Nanobody variants against a Fusobacteriaceae nucleotidyl transferase domain

The target was a polymerase nucleotidyl transferase domain-containing protein from Fusobacteriaceae, possibly a single domain of it. The site spanned helices, strands and loops, mixing exposed tyrosines with acidic side chains.

Target sequence: MNKNEILKKLKENKNIFEEYGVEKIGLFGSYAFGKETSESDIDILIKLKKDKMYKNYCKTKYFLEDLFHKDIDLITINQFEQEYKTKVARDNRDKIRKEILESVIYV

Starting nanobody: QLQLVESGGGLVQAGGSLRLSCTASGSTHEMGWFRQGPGKEREFVAVIILRNFNHYYVDSVKGRFTISRDNAKNTLYLQMNSLKSEDTAVYYCAAREGRSSKVTYWGKGTRVTVSS

The predicted pose of the binder on its target:
């Protein structure tokens, strides 16, 4: 499964994502660069409505896992607005932000 | 089977603080806290996803509760400040082992009572 196949499936299911409160959805990371291996996770970015955010995060994650039959690394845009208490957590947030800015493809 | 052991519950005055702990017997992908008040359904409180430190809180505890993890001790914490009577509940640690696992493991719970 490649970048174009992933993007097509995301587009085809936009109504379902909207039902789960997803306002934006995109692909980033190794699949977006075309550098994935058979062991690569599919990296997906979403923006969720605030209401029932964790429930909707879980619904979206499980749907994506069923859709692609692979592990999904699902990141929310609200992660960049959160307060993080440790340097390790802040450094990880900044690394993820940079990767997203360099690669993300929204559908 | 993944085992979860909570501690830190007790009786506290309104406005007070408690810190809950949960130690996992094995690897986890995400861990969190749920609570069940008297006569209520179990409700989500907070969760942390261990790979990327993403975290979520129910609105009623934002700014008062902080979820965190000590990887060296394989222990999840919930720091509860500015406690209110509506925070009275049995608090359950919950965990999932893998990224794709739909199976949730539960601790036995620890009781928190907030008195006025």
């Amino acid at each position: 499964m490649n970048k174009n196949e992933i993007l097509k499936k995301l587009k085809e299911n936009k109504n379902i994502f909207e039902e789960y409160g997803v306002e934006k959805i995109g692909l980033f990371g190794s699949y977006a660069f075309g550098k994935e291996t058979s062991e690569s996770d599919i990296d997906i970015l979403i923006k969720l409505k605030k209401d029932k955010m964790y429930k909707n995060y879980c619904k979206t994650k499980y749907f994506l896992e069923d859709l692609f039959h692979k592990d999904i690394d699902l990141i929310t845009i609200n992660q960049f607005e959160q307060e993080y208490k440790t340097k390790v957590a802040r450094d990880n947030r900044d690394k993820i932000r940079k990767e997203i800015l360099e690669s993300v493809i929204y559908v | 089977q993944l085992q979860l052991v909570e501690s830190g519950g007790g009786l506290v005055q309104a406005g007070g603080s408690l810190r809950l702990s949960c130690t996992a017997s094995g690897s986890t992908h995400e861990m969190g806290w749920f609570r069940q008040g008297p006569g209520k359904e179990r409700e989500f409180v907070a969760v942390i996803i261990l790979r990327n430190f993403n975290h979520y809180y129910v609105d009623s505890v934002k700014g008062r509760f902080t979820i965190s993890r000590d990887n060296a001790k394989n222990t999840l914490y919930l720091q509860m400040n500015s406690l209110k009577s509506e925070d009275t509940a049995v608090y359950y640690c919950a965990a999932r082992e893998g990224r794709s696992s739909k199976v949730t493991y539960w601790g036995k719970g620890t009781r928190v009572t907030v008195s006025s």

All structures and binding effects were computed, not measured. Numbering runs sequentially along each chain, without an antibody scheme. Swapped residues belong to the binder, and their contact partners to the target. Each trial was compared with the baseline, the best design up to that point.

1. The swap p.Asn52Trp replaced a residue that lay against target Ile75 and hydrogen-bonded through its backbone to Asn92. It was predicted to be advantageous and entered the baseline. Tryptophan hydrogen-bonded to Asp73 and touched Ile75 and Ile96, probably covering more hydrophobic surface.

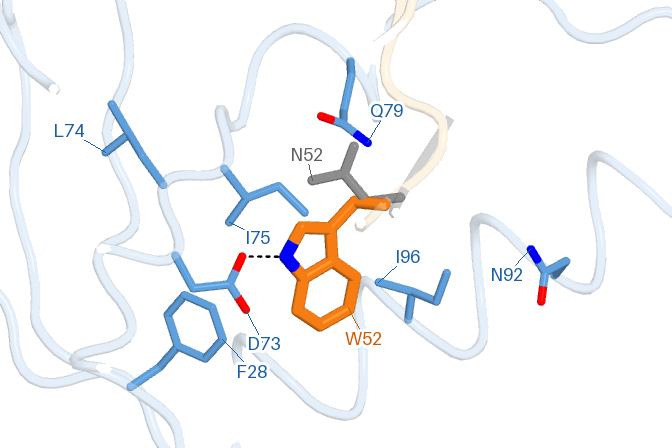
The p.Asn52Trp swap, old side chain gray and new orange, with target residues including Asp73, Ile75 and Ile96 in blue. Here and below, any dashes link polar atoms that lie close in one sampled model; the description keeps to bonds found in a majority of the models.

2. This trial combined p.Ile49Pro and p.Trp52Tyr, where isoleucine had touched target Tyr57, and tryptophan Asp73, Ile75 and Ile96. The pair was predicted to be severely damaging and was dropped. No reliable binding arrangement emerged. Proline may have distorted the backbone, but neither swap was tested alone.

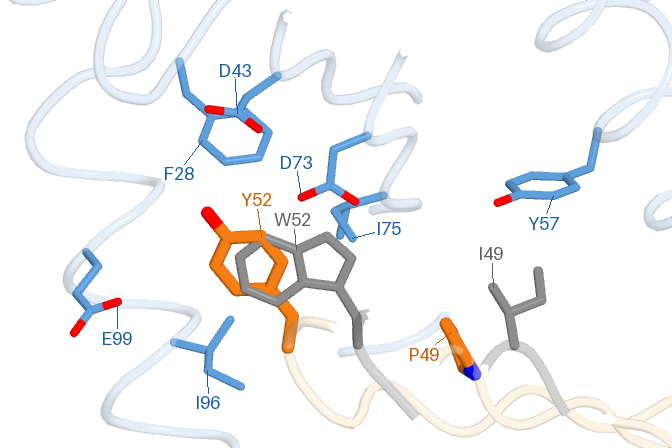
Swaps p.Ile49Pro and p.Trp52Tyr with target Tyr57, Asp73 and Ile75.

3. Before p.Lys102Arg, the lysine rested on target Tyr62 and formed a salt bridge with Asp66. Predicted to be advantageous, the swap was kept. Arginine preserved those contacts, added a bridge to Glu65 and hydrogen-bonded to the Tyr62 backbone. Its broad guanidinium group likely suited the adjacent acids.

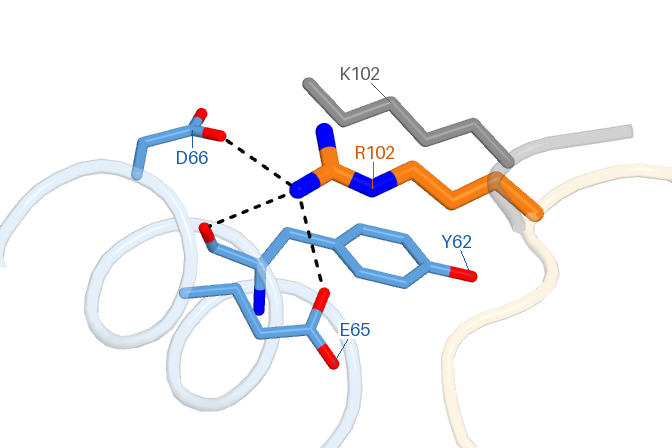
Swap p.Lys102Arg with target Tyr62, Glu65 and Asp66.

4. The glutamate replaced in p.Glu30Phe had touched and hydrogen-bonded to target Tyr54. The change was predicted to be strongly damaging, and the baseline stood. The binder could not be placed with confidence, perhaps because phenylalanine added bulk without an acceptor for the tyrosine hydroxyl.

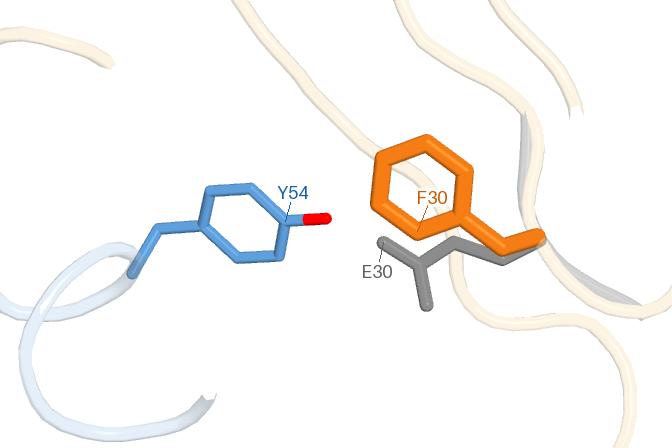
Swap p.Glu30Phe, overlaid on the earlier design's pose, with target Tyr54.

5. Here p.Arg51Lys altered a salt-bridge partner of target Asp73, while p.Tyr56His replaced a ring that contacted Met53 and Tyr54 and hydrogen-bonded to Thr76. Together they were predicted to be damaging and were discarded. Lysine bridged Asp41 and Asp73, but histidine merely touched Thr76. Losing the tyrosine's contacts may have outweighed gains elsewhere.

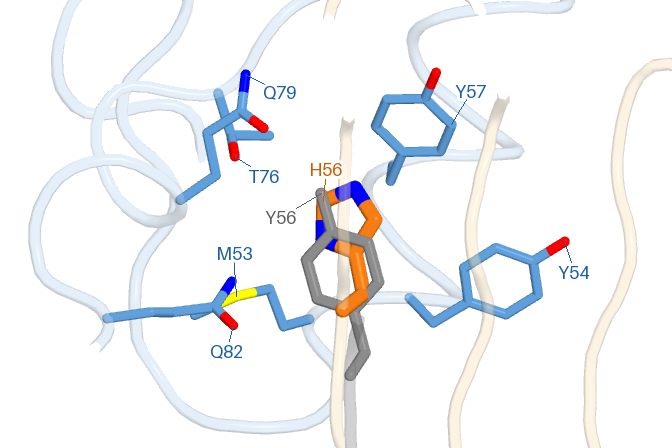
Swap p.Tyr56His with target Met53, Tyr54 and Thr76.

6. The swaps p.Arg96Leu and p.Arg99Lys came together. Binder Arg96 had hydrogen-bonded to target Tyr62, while Arg99 paired with Asp41 and bonded through its backbone to Lys61. The combination was predicted to be highly damaging and was set aside. Without a dependable model of the complex, the cause remained unresolved.

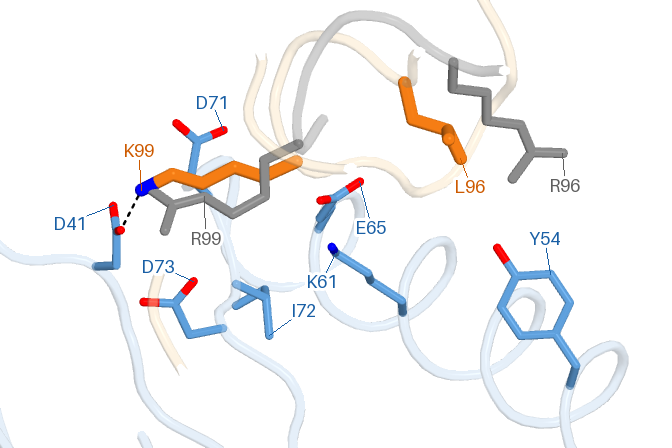
Swaps p.Arg96Leu and p.Arg99Lys with target Asp41, Tyr54 and Lys61.

7. With p.Val47Tyr, a large ring replaced a small side chain nestled against target Tyr54. This was predicted to be severely damaging and was not kept. No convincing complex resulted, possibly because the ring crowded Tyr54.

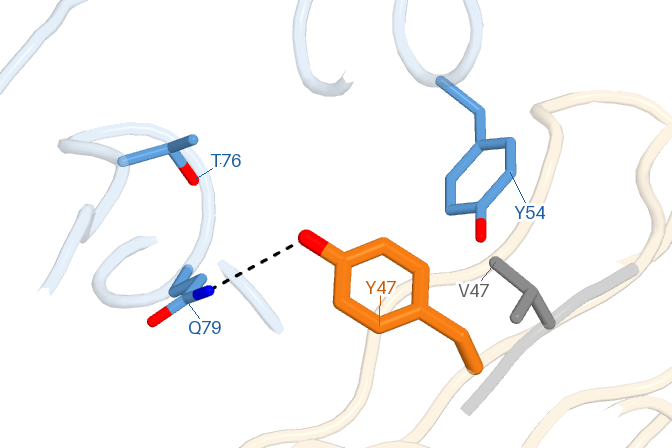
Swap p.Val47Tyr with target Tyr54, Thr76 and Gln79.

8. On its own, p.Arg96Tyr replaced the arginine hydrogen-bonded to target Tyr62. It was predicted to be strongly damaging, leaving the baseline unchanged. The binder's placement became uncertain; a rigid, neutral ring was probably a poor substitute for a flexible, charged donor.

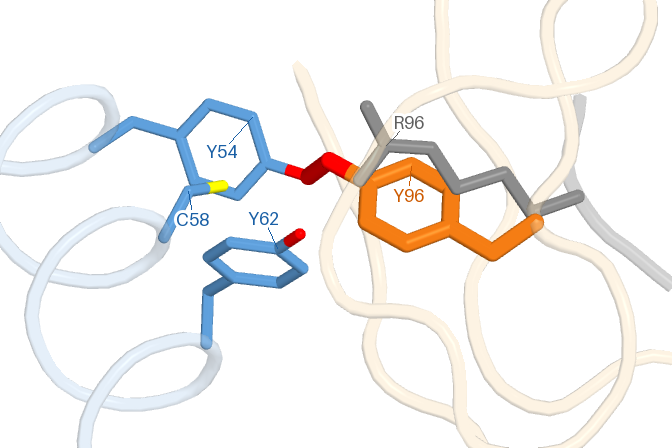
Swap p.Arg96Tyr with target Tyr54, Cys58 and Tyr62.

9. In p.Arg51Gln and p.Arg96Val, the outgoing arginines had engaged target Asp73 and Tyr62, respectively. The pair, predicted to be highly damaging, was dropped. Glutamine only grazed Asp73, valine had no stable partner, and binder Ser100 lost its hydrogen bond to Asp71. Removing either positive charge could have contributed.

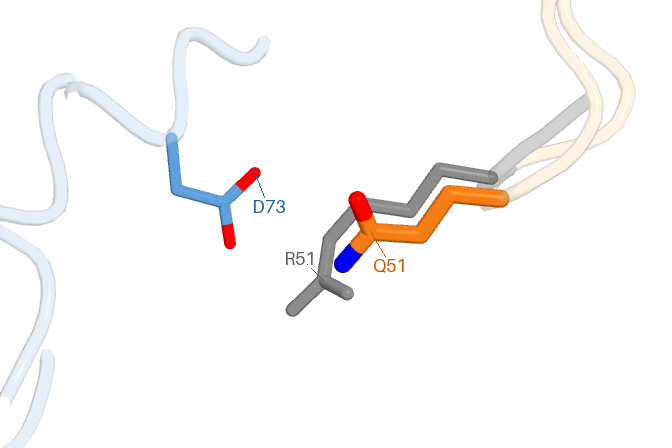
Swap p.Arg51Gln with target Asp73.

10. This trial paired p.Phe53Gly with p.His55Ile. Phenylalanine had only brushed target Tyr84, while histidine touched Gln82 and bonded to it through the backbone. The swaps were predicted to be tolerated, with no clear gain, and were not adopted. Glycine's backbone now bonded to Gln82, perhaps compensating for isoleucine's faint contact with Asn78 and Gln82.

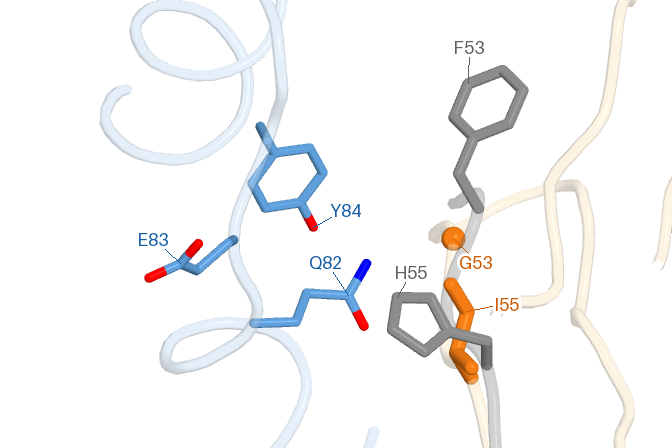
Swaps p.Phe53Gly and p.His55Ile with target Gln82, Glu83 and Tyr84.

11. The asparagine changed by p.Asn54Asp had leaned on target Gln79. Aspartate was predicted to be tolerated but neutral in effect, so the baseline stayed. It retained that contact and added a backbone hydrogen bond to Gln79, but its charge apparently found no partner.

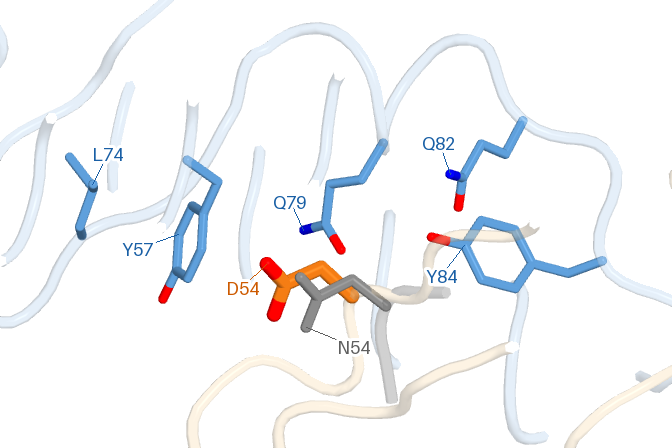
Swap p.Asn54Asp with target Tyr57, Leu74 and Gln79.

12. Next, p.Asn54Gln lengthened the residue beside target Gln79, and p.Arg96Lys changed the donor to Tyr62. The pair was predicted to be strongly advantageous and joined the baseline. Glutamine hydrogen-bonded to Tyr57 and the Leu74 backbone and touched Ile75 and Gln79, while lysine kept the Tyr62 bond. Binder His55 also gained a backbone bond to Gln79, and binder Arg99 a bridge to Asp73. Glutamine's reach plausibly helped, although the swaps' contributions were not separated.

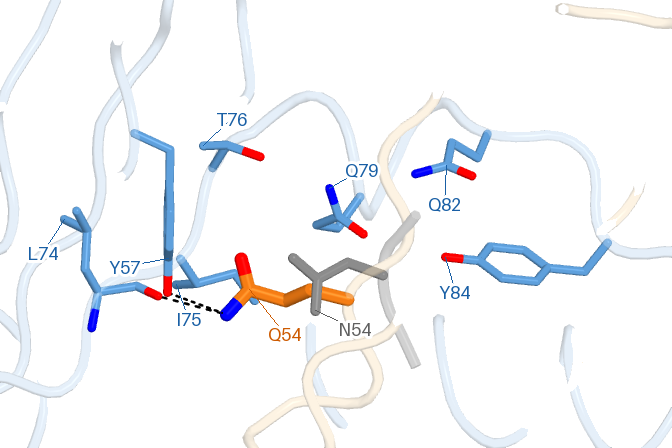
Swap p.Asn54Gln with target Tyr57, Leu74, Ile75 and Gln79.

13. For p.Val47Thr and p.His55Leu, valine had contacted target Tyr54, and histidine's backbone had bonded to Gln79 and Gln82. The combination was predicted to be tolerated, making little difference, and was not carried forward. Those contacts survived, and leucine touched Tyr84. Threonine likely fitted because it resembles valine in size, while the backbone bonds did not require histidine.

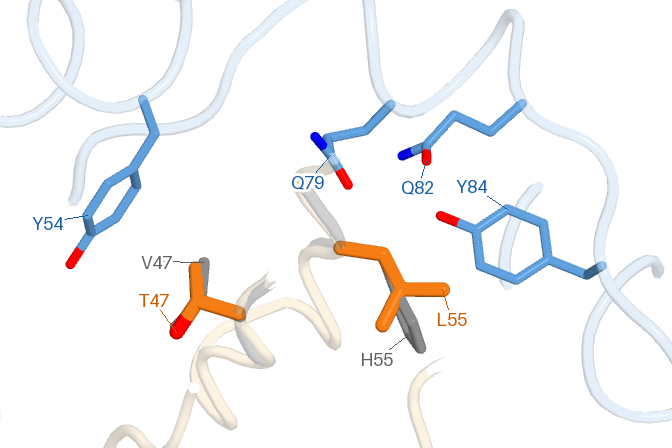
Swaps p.Val47Thr and p.His55Leu with target Tyr54, Gln82 and Tyr84.

14. The reversion p.Trp52Asn accompanied p.Ser100Arg. Tryptophan had lain against target Phe28, Ile75 and Ile96, and serine had hydrogen-bonded to Asp71. Together they were predicted to be advantageous, and both were kept. Asparagine made only glancing contacts, but arginine formed a salt bridge with Asp71 and lay along Lys70, bonding to its backbone. Binder Phe53 gained contact with Val88 and Ala89, while binder Gln54 traded its Tyr57 bond for the Thr76 backbone. These gains may have offset losing tryptophan; whether the reversion itself helped was unknown.

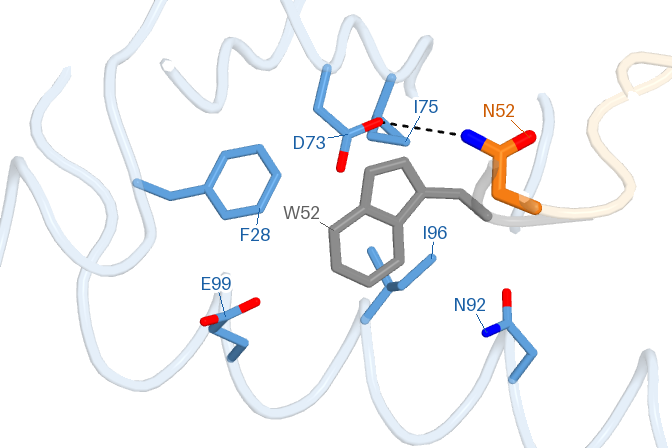
Swap p.Trp52Asn with target Phe28, Ile75 and Ile96.

15. Here p.Phe53Gly was combined with p.Val103Glu. Phenylalanine now sat against target Tyr84, Val88, Ala89 and Asn92, whereas valine had no lasting contact. Predicted to be damaging, the pair was discarded. Neither new residue engaged the target steadily. The ring probably mattered more than in trial 10, though glutamate could also have contributed.

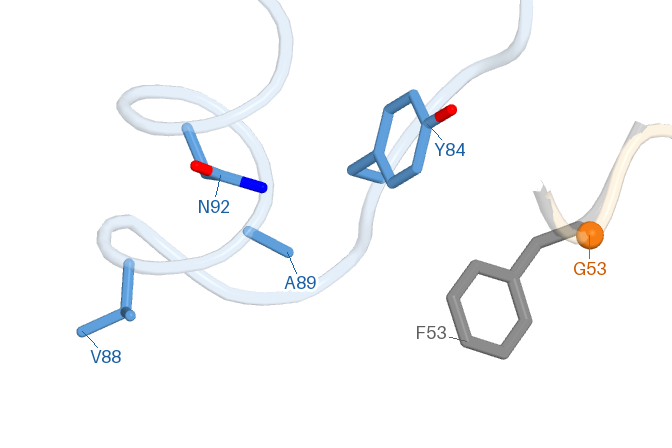
Swap p.Phe53Gly with target Tyr84, Val88, Ala89 and Asn92.

16. The swap p.Arg102Gly removed the side chain engaging target Tyr62, Glu65 and Asp66. It was predicted to be severely damaging, so arginine stayed. Glycine made no persistent contact, suggesting that the lost packing and salt bridges were important.

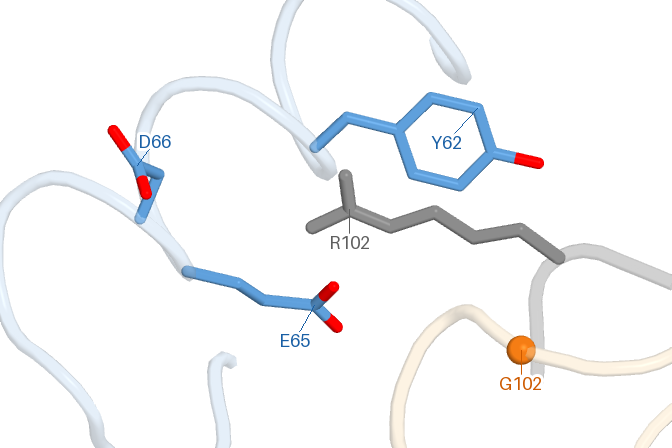
Swap p.Arg102Gly with target Tyr62, Glu65 and Asp66.

17. In p.Lys96Ile, a branched hydrocarbon replaced the lysine hydrogen-bonded to target Tyr62. The change was predicted to be damaging and was dropped. Isoleucine just skimmed Tyr54, and binder Arg99 lost contacts with Asp41, Lys61 and Asp71. Lysine may therefore have helped position the loop as well as supplying a bond.

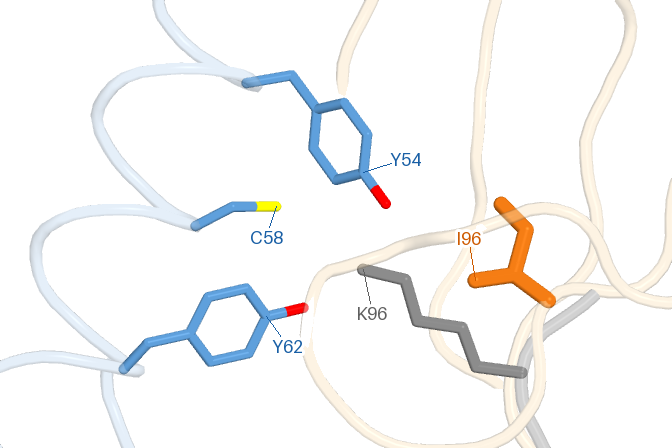
Swap p.Lys96Ile with target Tyr54, Cys58 and Tyr62.

18. Before p.Arg99Trp, the arginine bridged target Asp41 and Asp71 and bonded through its backbone to Lys61. Tryptophan was predicted to be highly damaging and was not retained. It kept the backbone bond and touched Lys61 and Asp71, but the salt bridges vanished. Bulk apparently could not replace charge here.

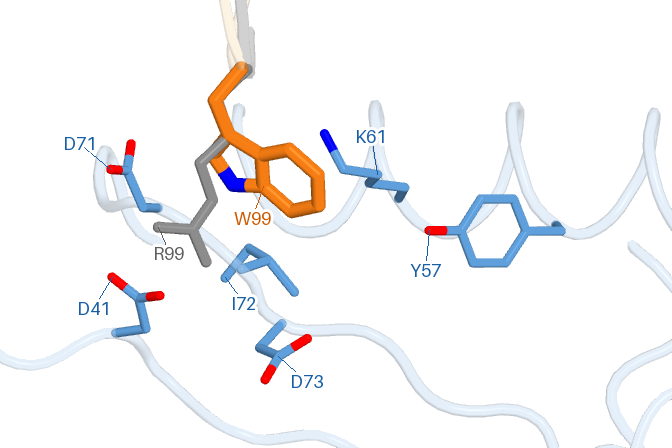
Swap p.Arg99Trp with target Asp41, Lys61 and Asp71.

19. The tyrosine replaced in p.Tyr56Ser had fitted against target Met53, Tyr54, Tyr57 and Thr76, hydrogen-bonding to the threonine. The swap was predicted to be strongly damaging, and the baseline held. Serine only brushed Gln79, presumably being too short to fill the ring's space or deliver its hydroxyl to Thr76.

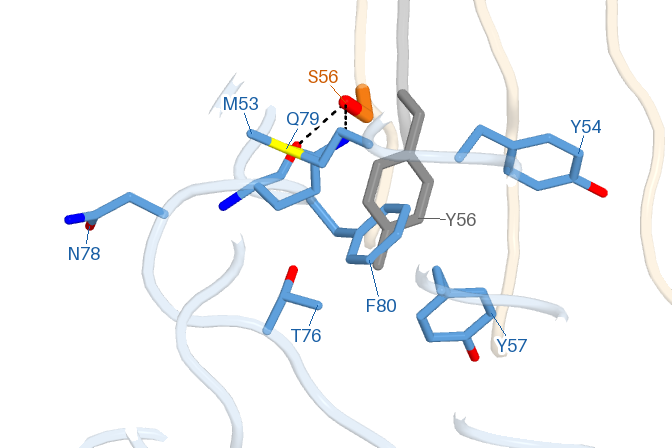
Swap p.Tyr56Ser with target Met53, Tyr54, Tyr57 and Thr76.

The best design overall came from trial 14 and carried p.Asn54Gln, p.Arg96Lys, p.Ser100Arg and p.Lys102Arg, with position 52 back to asparagine. This set was predicted to be strongly advantageous over the start, with a confidently modelled interface.

Final nanobody: QLQLVESGGGLVQAGGSLRLSCTASGSTHEMGWFRQGPGKEREFVAVIILRNFQHYYVDSVKGRFTISRDNAKNTLYLQMNSLKSEDTAVYYCAAKEGRRSRVTYWGKGTRVTVSS

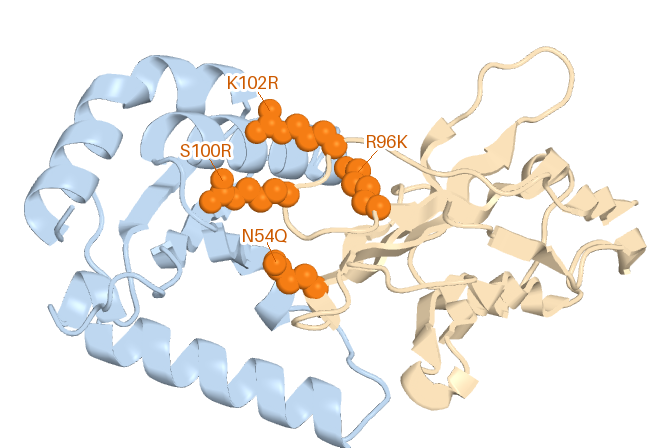
The final complex, with the target pale blue, the binder pale orange and side chains differing from the start as orange spheres.

The predictions favored positive charge facing the target's acids: binder Arg99 at Asp41 and Asp71, and binder Arg102 at Glu65 and Asp66. Binder Arg100 and Arg51 fitted this pattern, though they were changed only in paired swaps. Position 96 did best with a long, basic donor to target Tyr62, either lysine or arginine.

Around target Tyr54 and Tyr57, the models favored a binder with tyrosine at 56, glutamate at 30 and a compact valine or threonine at 47. Paired swaps gave more tentative support to glutamine at 54, reaching the target's strand backbone, and phenylalanine at 53, covering target Val88 and Ala89. Binder positions 52 and 55 appeared more permissive. The predictions argued against aromatic replacements at 30, 47, 96 and 99, aliphatic residues at 96, very small residues at 56 and 102, and possibly proline at 49.